User: The target is an Rrf2 family transcriptional regulator: MMISTKGRYALRVMLDMAEHGGSEWHRLSDVAQRQQLSKKYLESIMAALSRANLVESAVGKSGGYRLTRSPEDYPVGEILRAVEGNLSPIACQAEDGSGCGASCDCDARLFWQGLEDQINSYVDNHTLAQFMRVNEKTPAVLSGTERR
The starting design is a 66-residue minibinder: GSERERRELREFLEWFERFLRQQEEEWQQEQKDNDEDDEETNRLWKELFQILKRGLERFKRFVRRR

Predicted structure:
Amino acid sequence: MMISTKGRYALRVMLDMAEHGGSEWHRLSDVAQRQQLSKKYLESIMAALSRANLVESAVGKSGGYRLTRSPEDYPVGEILRAVEGNLSPIACQAEDGSGCGASCDCDARLFWQGLEDQINSYVDNHTLAQFMRVNEKTPAVLSGTERR
Amino acid sequence: GSERERRELREFLEWFERFLRQQEEEWQQEQKDNDEDDEETNRLWKELFQILKRGLERFKRFVRRR
Repeated sequence: MMISTKGRYALRVMLDMAEHGGSEWHRLSDVAQRQQLSKKYLESIMAALSRANLVESAVGKSGGYRLTRSPEDYPVGEILRAVEGNLSPIACQAEDGSGCGASCDCDARLFWQGLEDQINSYVDNHTLAQFMRVNEKTPAVLSGTERR
Repeated sequence: GSERERRELREFLEWFERFLRQQEEEWQQEQKDNDEDDEETNRLWKELFQILKRGLERFKRFVRRR
């Protein structure tokens, strides 16, 4: 885990699709161009999101990716964990072999678990919709929610 | 603990600090290269980096007390 490039781009990609029509099919090339990502890297992100059922794919020349839910139904933490696994700050808990053995001390592990819990609590209390750009939240909606 | 355990904790602290610095620098470069200057998205990542930085400072105090 950690706040890594892959997690940041995963969130940006989900926001891009939500803002360009969350229920519409999005061509990989269009998302890649808007987000300035290589198609290969974006395919890696989309594969992880698809495995987590956060997007669905369609094959063919007019194929692409589509959100499986309304933007209000995506906790940010679910998106991040889909591409990062767990949100542990240390790599040895992540099982990827980049951390150091000192993190296995019992008191240190309790500390890192507590930090992971803080991260999860924060990202799980926010939804994708909350981070959509202001022009996607019309002034009338924002000034009294659905007031008119 | 032993001197080895203290040394390993300090080495991990140094590694974690470098890792956080690297990730924050990459995020800041992404903001410079990205035409989408969405304040809400930047606020999300700022808050996450603050959580991690506060955790690092708490860990530094934990290491010093050992």
How does it sit?

Reply: Every structure and change in binding here is predicted by computer, not measured in a lab. The binder lays two helices against the target. On the first, Phe12 and Phe16 meet target Trp112, while Glu26 and Glu30 form salt bridges with target Arg8. On the second, Trp45, Leu48, Phe49 and Leu52 gather around target Ile3, and Phe59 reaches target Phe111 and Trp112.

User: What happens with R43D and F62M in the binder's second helix? Arg43 grazes target Tyr122, and Phe62 rests against target Asp107 and Ala108.

Reply: The variant ranks worse than the start and has no reliable placement. A charge reversal and the loss of a ring come together, so neither can be singled out.

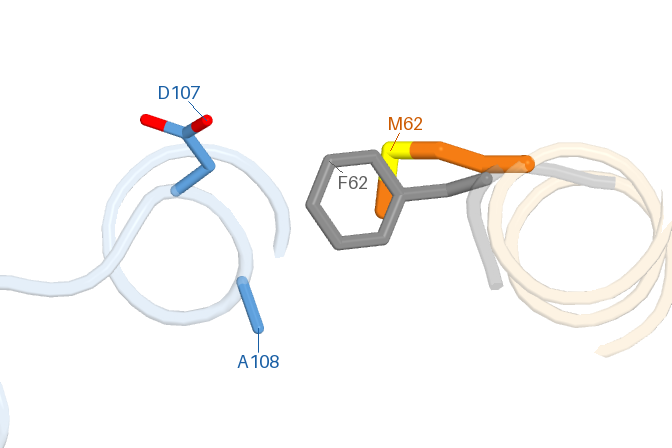
F62M beside target Asp107 and Ala108, with the old side chain gray, the new one orange and target residues blue. Only one of the repeated predictions is pictured each time, with dashes for its possible hydrogen bonds; only those that persist from model to model count as bonds in the text.

User: And W45F? Trp45, on the second helix, nestles among target Ile3, Gly7, Arg8, Leu11 and Leu80.

Reply: The substitution is computed to be unfavorable, and the binding mode becomes uncertain. Phenylalanine's single ring probably fills this broad pocket less completely than tryptophan's double ring.

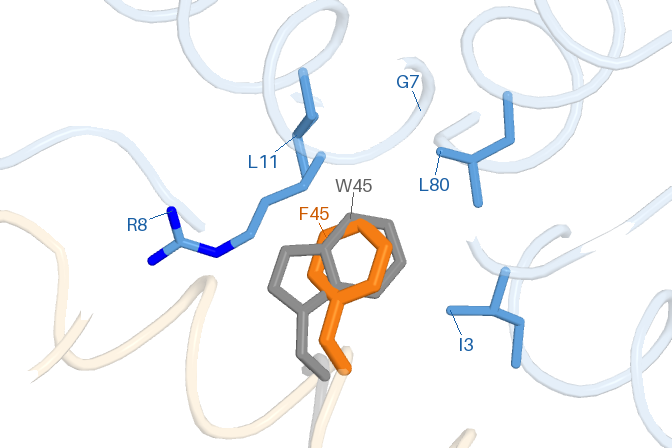
W45F among target Ile3, Gly7, Arg8, Leu11 and Leu80.

User: What about L48M with F49W, a turn further along? Both original residues touch target Ile3, and Leu48 also meets target Tyr122 and Val123.

Reply: This variant ranks far worse, with no dependable pose. A longer chain and a larger ring may crowd the space around target Ile3, though either could be responsible.

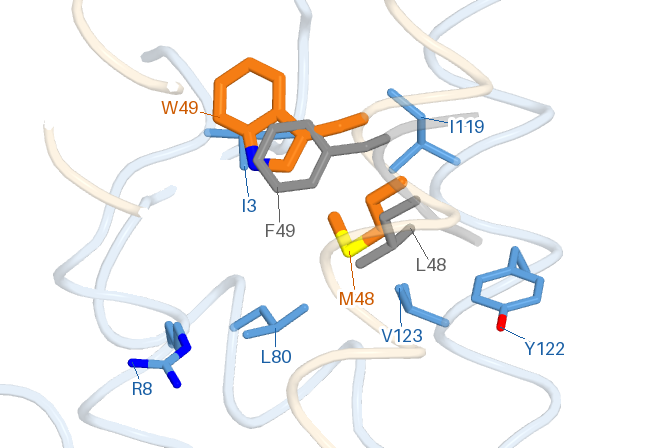
L48M and F49W near target Ile3, Tyr122 and Val123.

User: How do F16Y and F62Y fare? Phe16, on the first helix, lies against target Pro89 and Trp112, and Phe62 against target Asp107 and Ala108.

Reply: They leave the ranking about level, so the start remains the best design so far. Tyr16 keeps both contacts, while Tyr62 trades its packing for a hydrogen bond to target Asp107. Both sites seem to have room for a hydroxyl, unless opposing effects cancel.

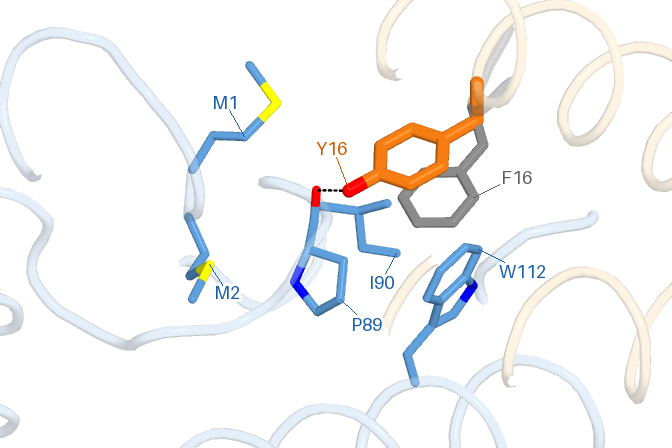
F16Y beside target Pro89, Ile90 and Trp112.

User: And L9M with L48F? Leu9, early in the first helix, touches target Ala102, and Leu48 sits between target Ile3, Tyr122 and Val123.

Reply: The pair is computed to be unfavorable, and its position on the target is unclear. A rigid ring may fit poorly at 48, but the methionine could also contribute.

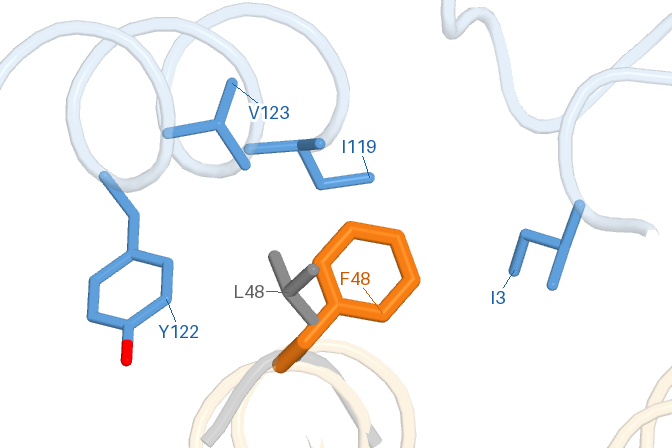
L48F among target Ile3, Ile119, Tyr122 and Val123.

User: What does W27Q do? Trp27, late in the first helix, leans on target Arg8.

Reply: It ranks far worse, and the prediction settles on no clear pose. Tryptophan offers arginine a broad face for packing and possibly a cation–pi interaction, which glutamine cannot match.

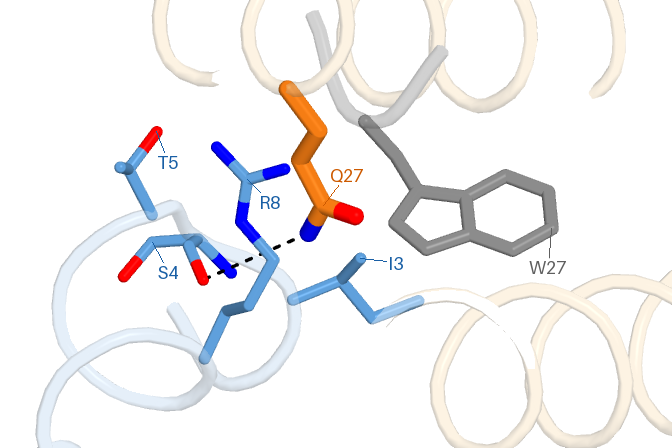
W27Q near target Thr5 and Arg8.

User: How about L52F? Leu52, midway along the second helix, contacts target Met2, Ile3 and Ile119.

Reply: It is computed to be strongly unfavorable, with no trustworthy placement. Both side chains are hydrophobic, so the likely problem is shape, with the ring too bulky for this spot.

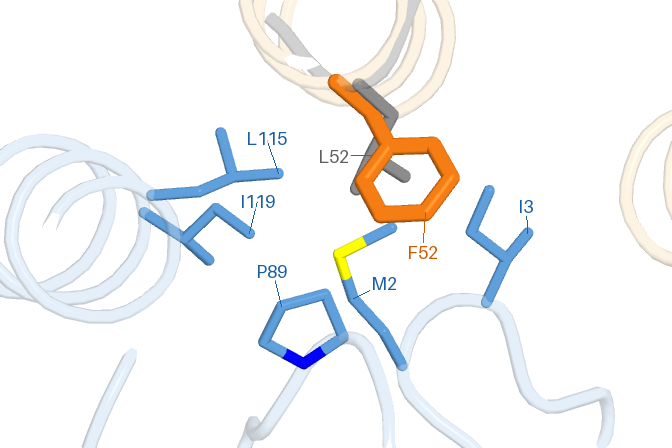
L52F among target Met2, Ile3 and Ile119.

User: And R43F, where the binder's arginine only brushes target Tyr122?

Reply: The variant ranks worse and cannot be placed with confidence. So slight a contact doesn't explain that. Both variants that replace Arg43 lose ground, so it may support the binder's own helix or charge balance.

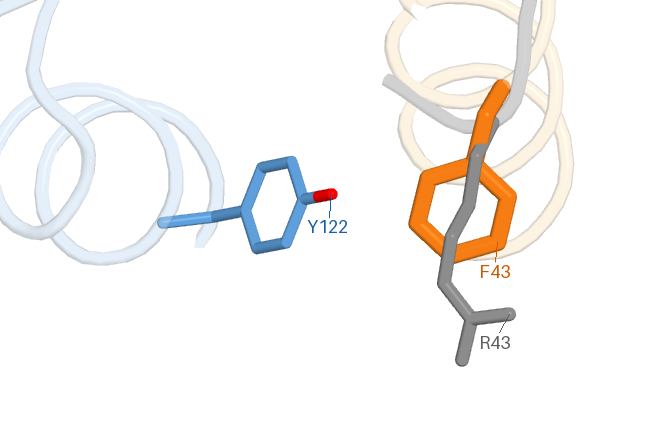
R43F beside target Tyr122.

User: What if W45F comes with F62I? Trp45 occupies the pocket by target Leu11 and Leu80, and Phe62 covers target Asp107 and Ala108.

Reply: The combination is computed to be unfavorable, leaving the pose in doubt. W45F does that alone, so this says little about isoleucine at 62.

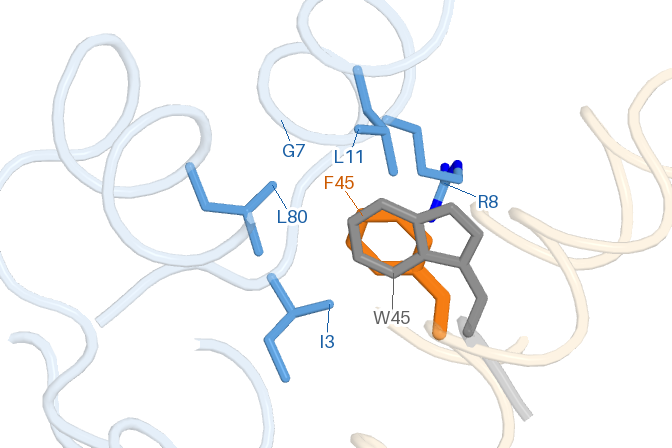
W45F in the pocket formed by target Ile3, Gly7, Arg8, Leu11 and Leu80.

User: And F19L with F49Y? Phe19, on the first helix, skims target Met1 and Met2, while Phe49 touches target Ile3.

Reply: Together they rank worse, without a convincing pose. Shrinking 19 might loosen the packing, or a hydroxyl at 49 might suit its nonpolar neighbor poorly.

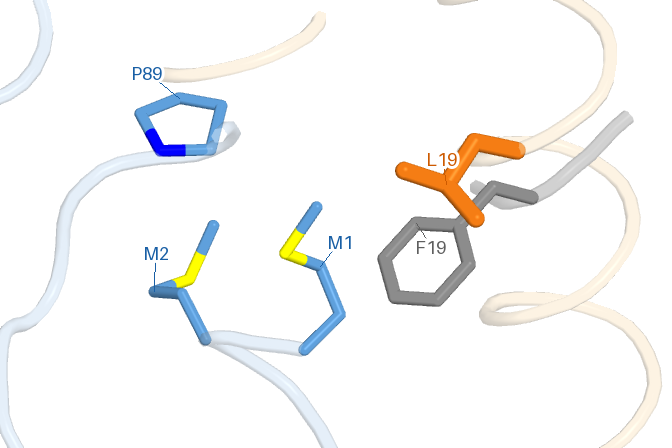
F19L near target Met1, Met2 and Pro89.

User: What about E36N, in the loop between the binder's helices? Glu36 forms a salt bridge with target Arg133 but also lies near the like charge of target Glu19.

Reply: The ranking is essentially unchanged, and the substitution is not kept. Asn36 makes only a faint contact with target Arg12. Removing the charge plausibly gives up an attraction and a repulsion that roughly balance.

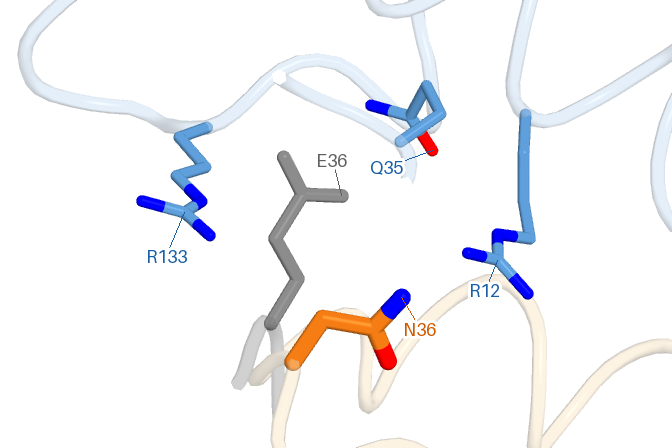
E36N near target Arg12, Gln35 and Arg133.

User: And N34Q in the same loop, where Asn34 just reaches target Arg12?

Reply: It is computed to be about neutral, so the start stays in place. Gln34 lightly touches target Arg12 and Gln36. Lengthening the amide side chain apparently adds little at this edge.

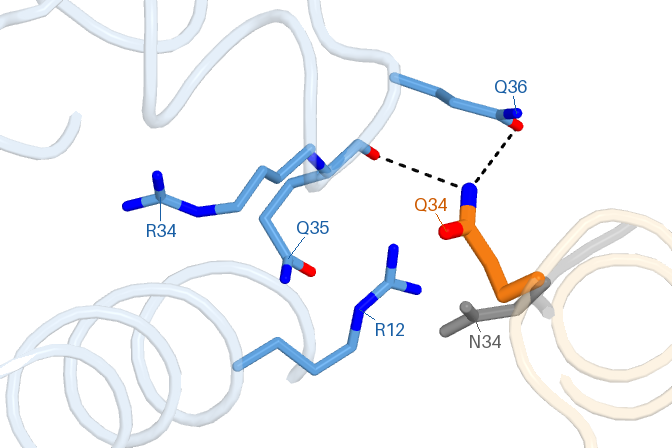
N34Q near target Arg12 and Gln36.

User: How does L44F do with F62Y? Leu44, early in the second helix, meets target Tyr122 and Phe131, and Phe62 meets target Asp107 and Ala108.

Reply: This variant ranks far better and becomes the best design so far, so both substitutions carry forward. Phe44 keeps leucine's partners, adds target Val76, Val123 and His126, and makes a backbone hydrogen bond with target Tyr122. Tyr62 retains its packing and hydrogen-bonds to the backbone of target Ala108. The larger ring at 44 plausibly fills an aromatic hollow that leucine leaves partly empty, but neither substitution appears alone, so the credit stays with the pair.

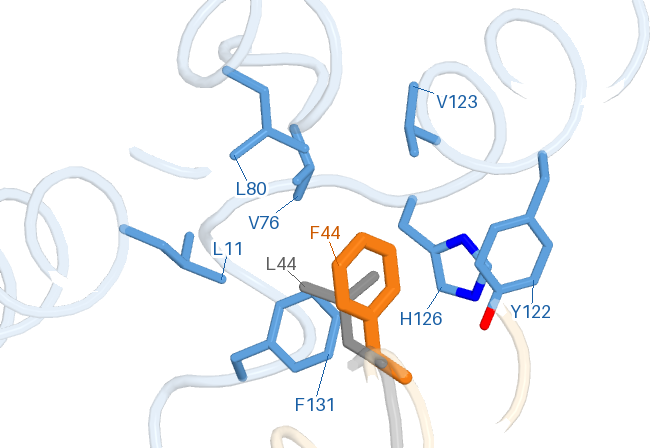
L44F among target Val76, Tyr122, Val123, His126 and Phe131.

User: From there, what about E30Q with L48Q? Glu30, on the first helix, forms a salt bridge with target Arg8, and Leu48 now touches target Ile3, Ile119, Tyr122 and Val123.

Reply: The pair is computed to be strongly unfavorable, and no pose is well supported. It removes a charge pairing and puts an amide among hydrophobic residues, either of which could be costly.

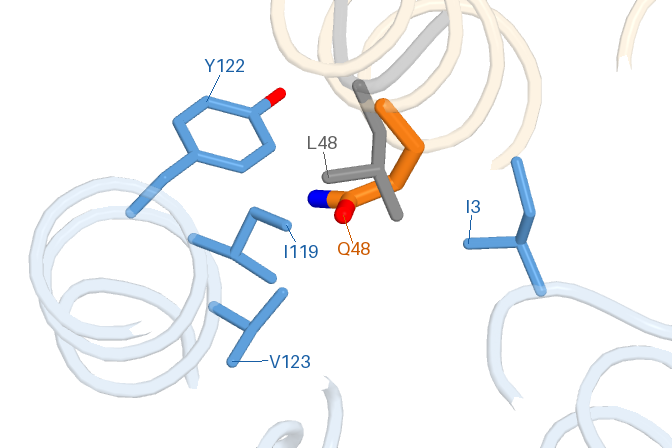
L48Q, laid onto the earlier design's pose, among target Ile3, Ile119, Tyr122 and Val123.

User: And W45F with L48E? Trp45 lies by target Arg8, Leu11 and Leu80, Leu48 by target Tyr122 and Val123, and both touch target Ile3.

Reply: The result ranks far worse than the best design so far, with an unresolved binding mode. Burying a carboxylate in a nonpolar patch is usually expensive, although the smaller ring at 45 may share the blame.

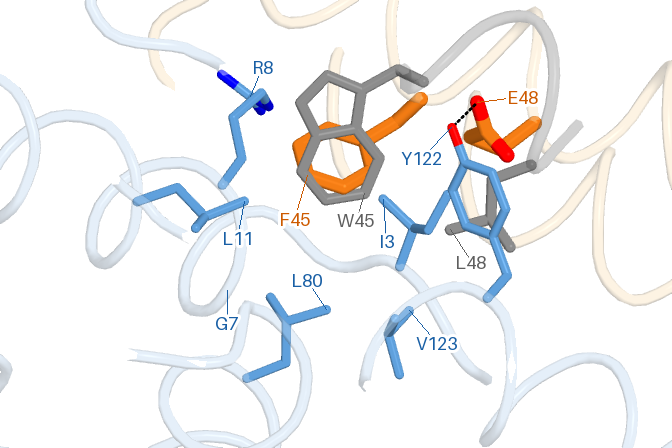
W45F and L48E near target Ile3, Leu11, Leu80, Tyr122 and Val123.

User: What does F12Q do? Phe12, on the first helix, currently contacts target Pro89, Ile90 and Trp112.

Reply: It is computed to be favorable and carries forward into the new best design so far. Gln12 gives up target Pro89, stays against target Ile90 and hydrogen-bonds to target Trp112. Binder Trp15 also gains contact with target Ile90. The site seems to reward a polar partner for the tryptophan, and the slimmer side chain may let Trp15 settle closer.

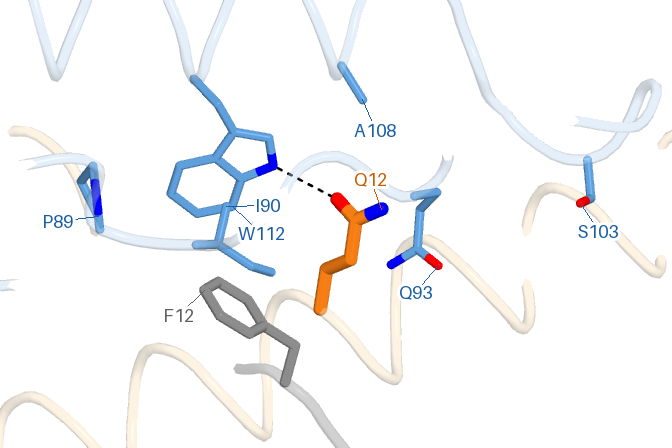
F12Q beside target Pro89, Ile90 and Trp112.

User: And W45F alone on this design, where Trp45 touches target Ile3, Arg8, Leu11 and Leu80?

Reply: It ranks worse. Phe45 holds the other three contacts but loses target Ile3. Binder Phe44 picks up target Leu80, while binder Asn34 loses its hydrogen bond and packing with target Arg12. This supports the inference that the pocket takes a double ring to span it.

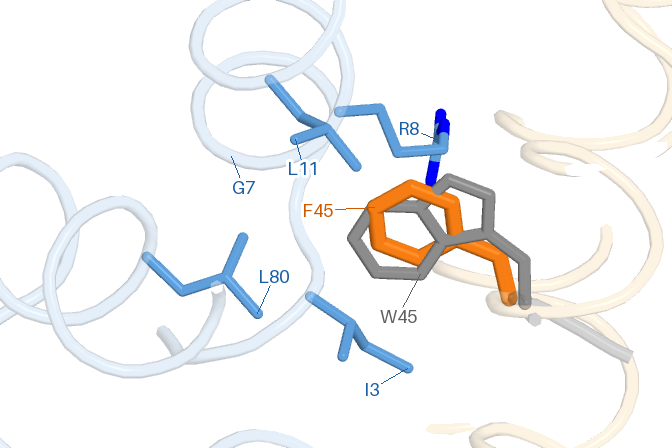
W45F surrounded by target Ile3, Gly7, Arg8, Leu11 and Leu80.

User: What about N34S with F44N? In the loop, Asn34 now hydrogen-bonds to target Tyr9 and Arg12, and Phe44 fills the hollow by target Val76, Tyr122 and Phe131.

Reply: The variant is computed to be strongly unfavorable and lacks a credible pose. Asparagine probably leaves the hollow underfilled, and serine may be too short for the loop's hydrogen bonds. Their effects can't be separated.

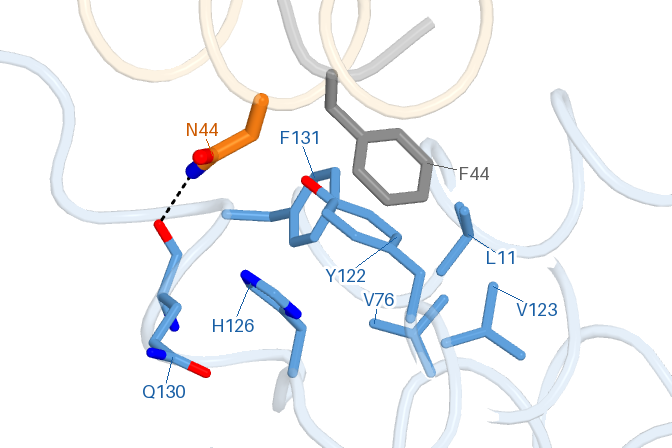
F44N among target Val76, Tyr122, Val123, His126 and Phe131.

User: And F16L? Phe16, on the first helix, now rests against target Pro89, Trp112 and Leu115.

Reply: It ranks far worse. Leu16 keeps only target Trp112, and binder Asn34 loses its hydrogen bond to target Arg12. Since tyrosine appears tolerated here in an earlier pair, the site probably needs the reach and flat face of an aromatic ring.

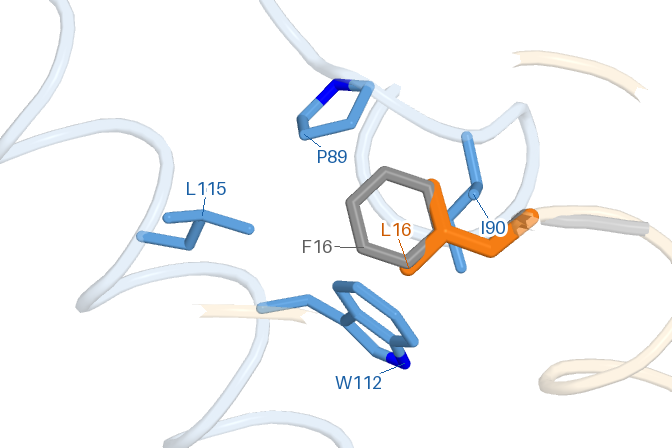
F16L near target Pro89, Trp112 and Leu115.

User: Which design is best overall?

Reply: The one carrying F12Q, L44F and F62Y, which ranks far better than the start and has a confidently predicted interface: GSERERRELREQLEWFERFLRQQEEEWQQEQKDNDEDDEETNRFWKELFQILKRGLERFKRYVRRR

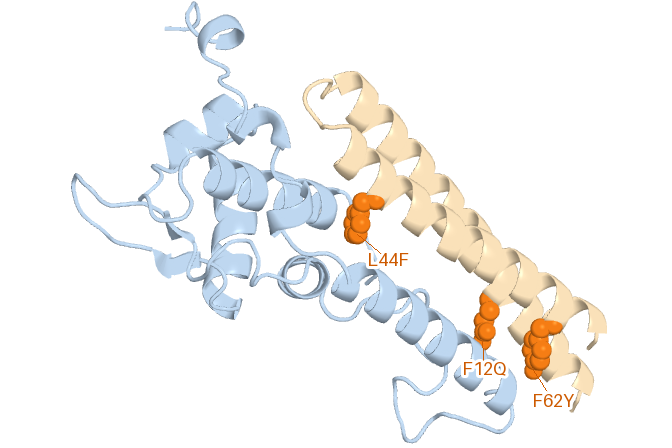
The final complex, with the target pale blue, the binder pale orange and the side chains that differ from the start as orange spheres.

User: What does this target want from a binder?

Reply: The predictions favor large rings at a few binder positions. Trp45 spans the pocket between target Ile3 and Leu80, Trp27 lies against target Arg8, and Phe16 covers target Pro89, Trp112 and Leu115. Phe44, beside target Tyr122 and Phe131, and Tyr62, beside target Asp107 and Ala108, are favored as a pair.

Around target Ile3 and Ile119, they favor leucine's compact hydrophobic shape at 48 and 52, though the evidence for 48 comes only from paired substitutions. Polar side chains belong where they have partners: Gln12 with target Trp112, Glu30 with target Arg8, and Asn34 with target Tyr9 and Arg12.

The predictions argue against shrinking the rings at 16, 27 and 45, putting a ring at 52, or replacing Arg43 with phenylalanine. Less certainly, they disfavor polar or charged residues at 44 and 48, where the target presents a largely hydrophobic surface.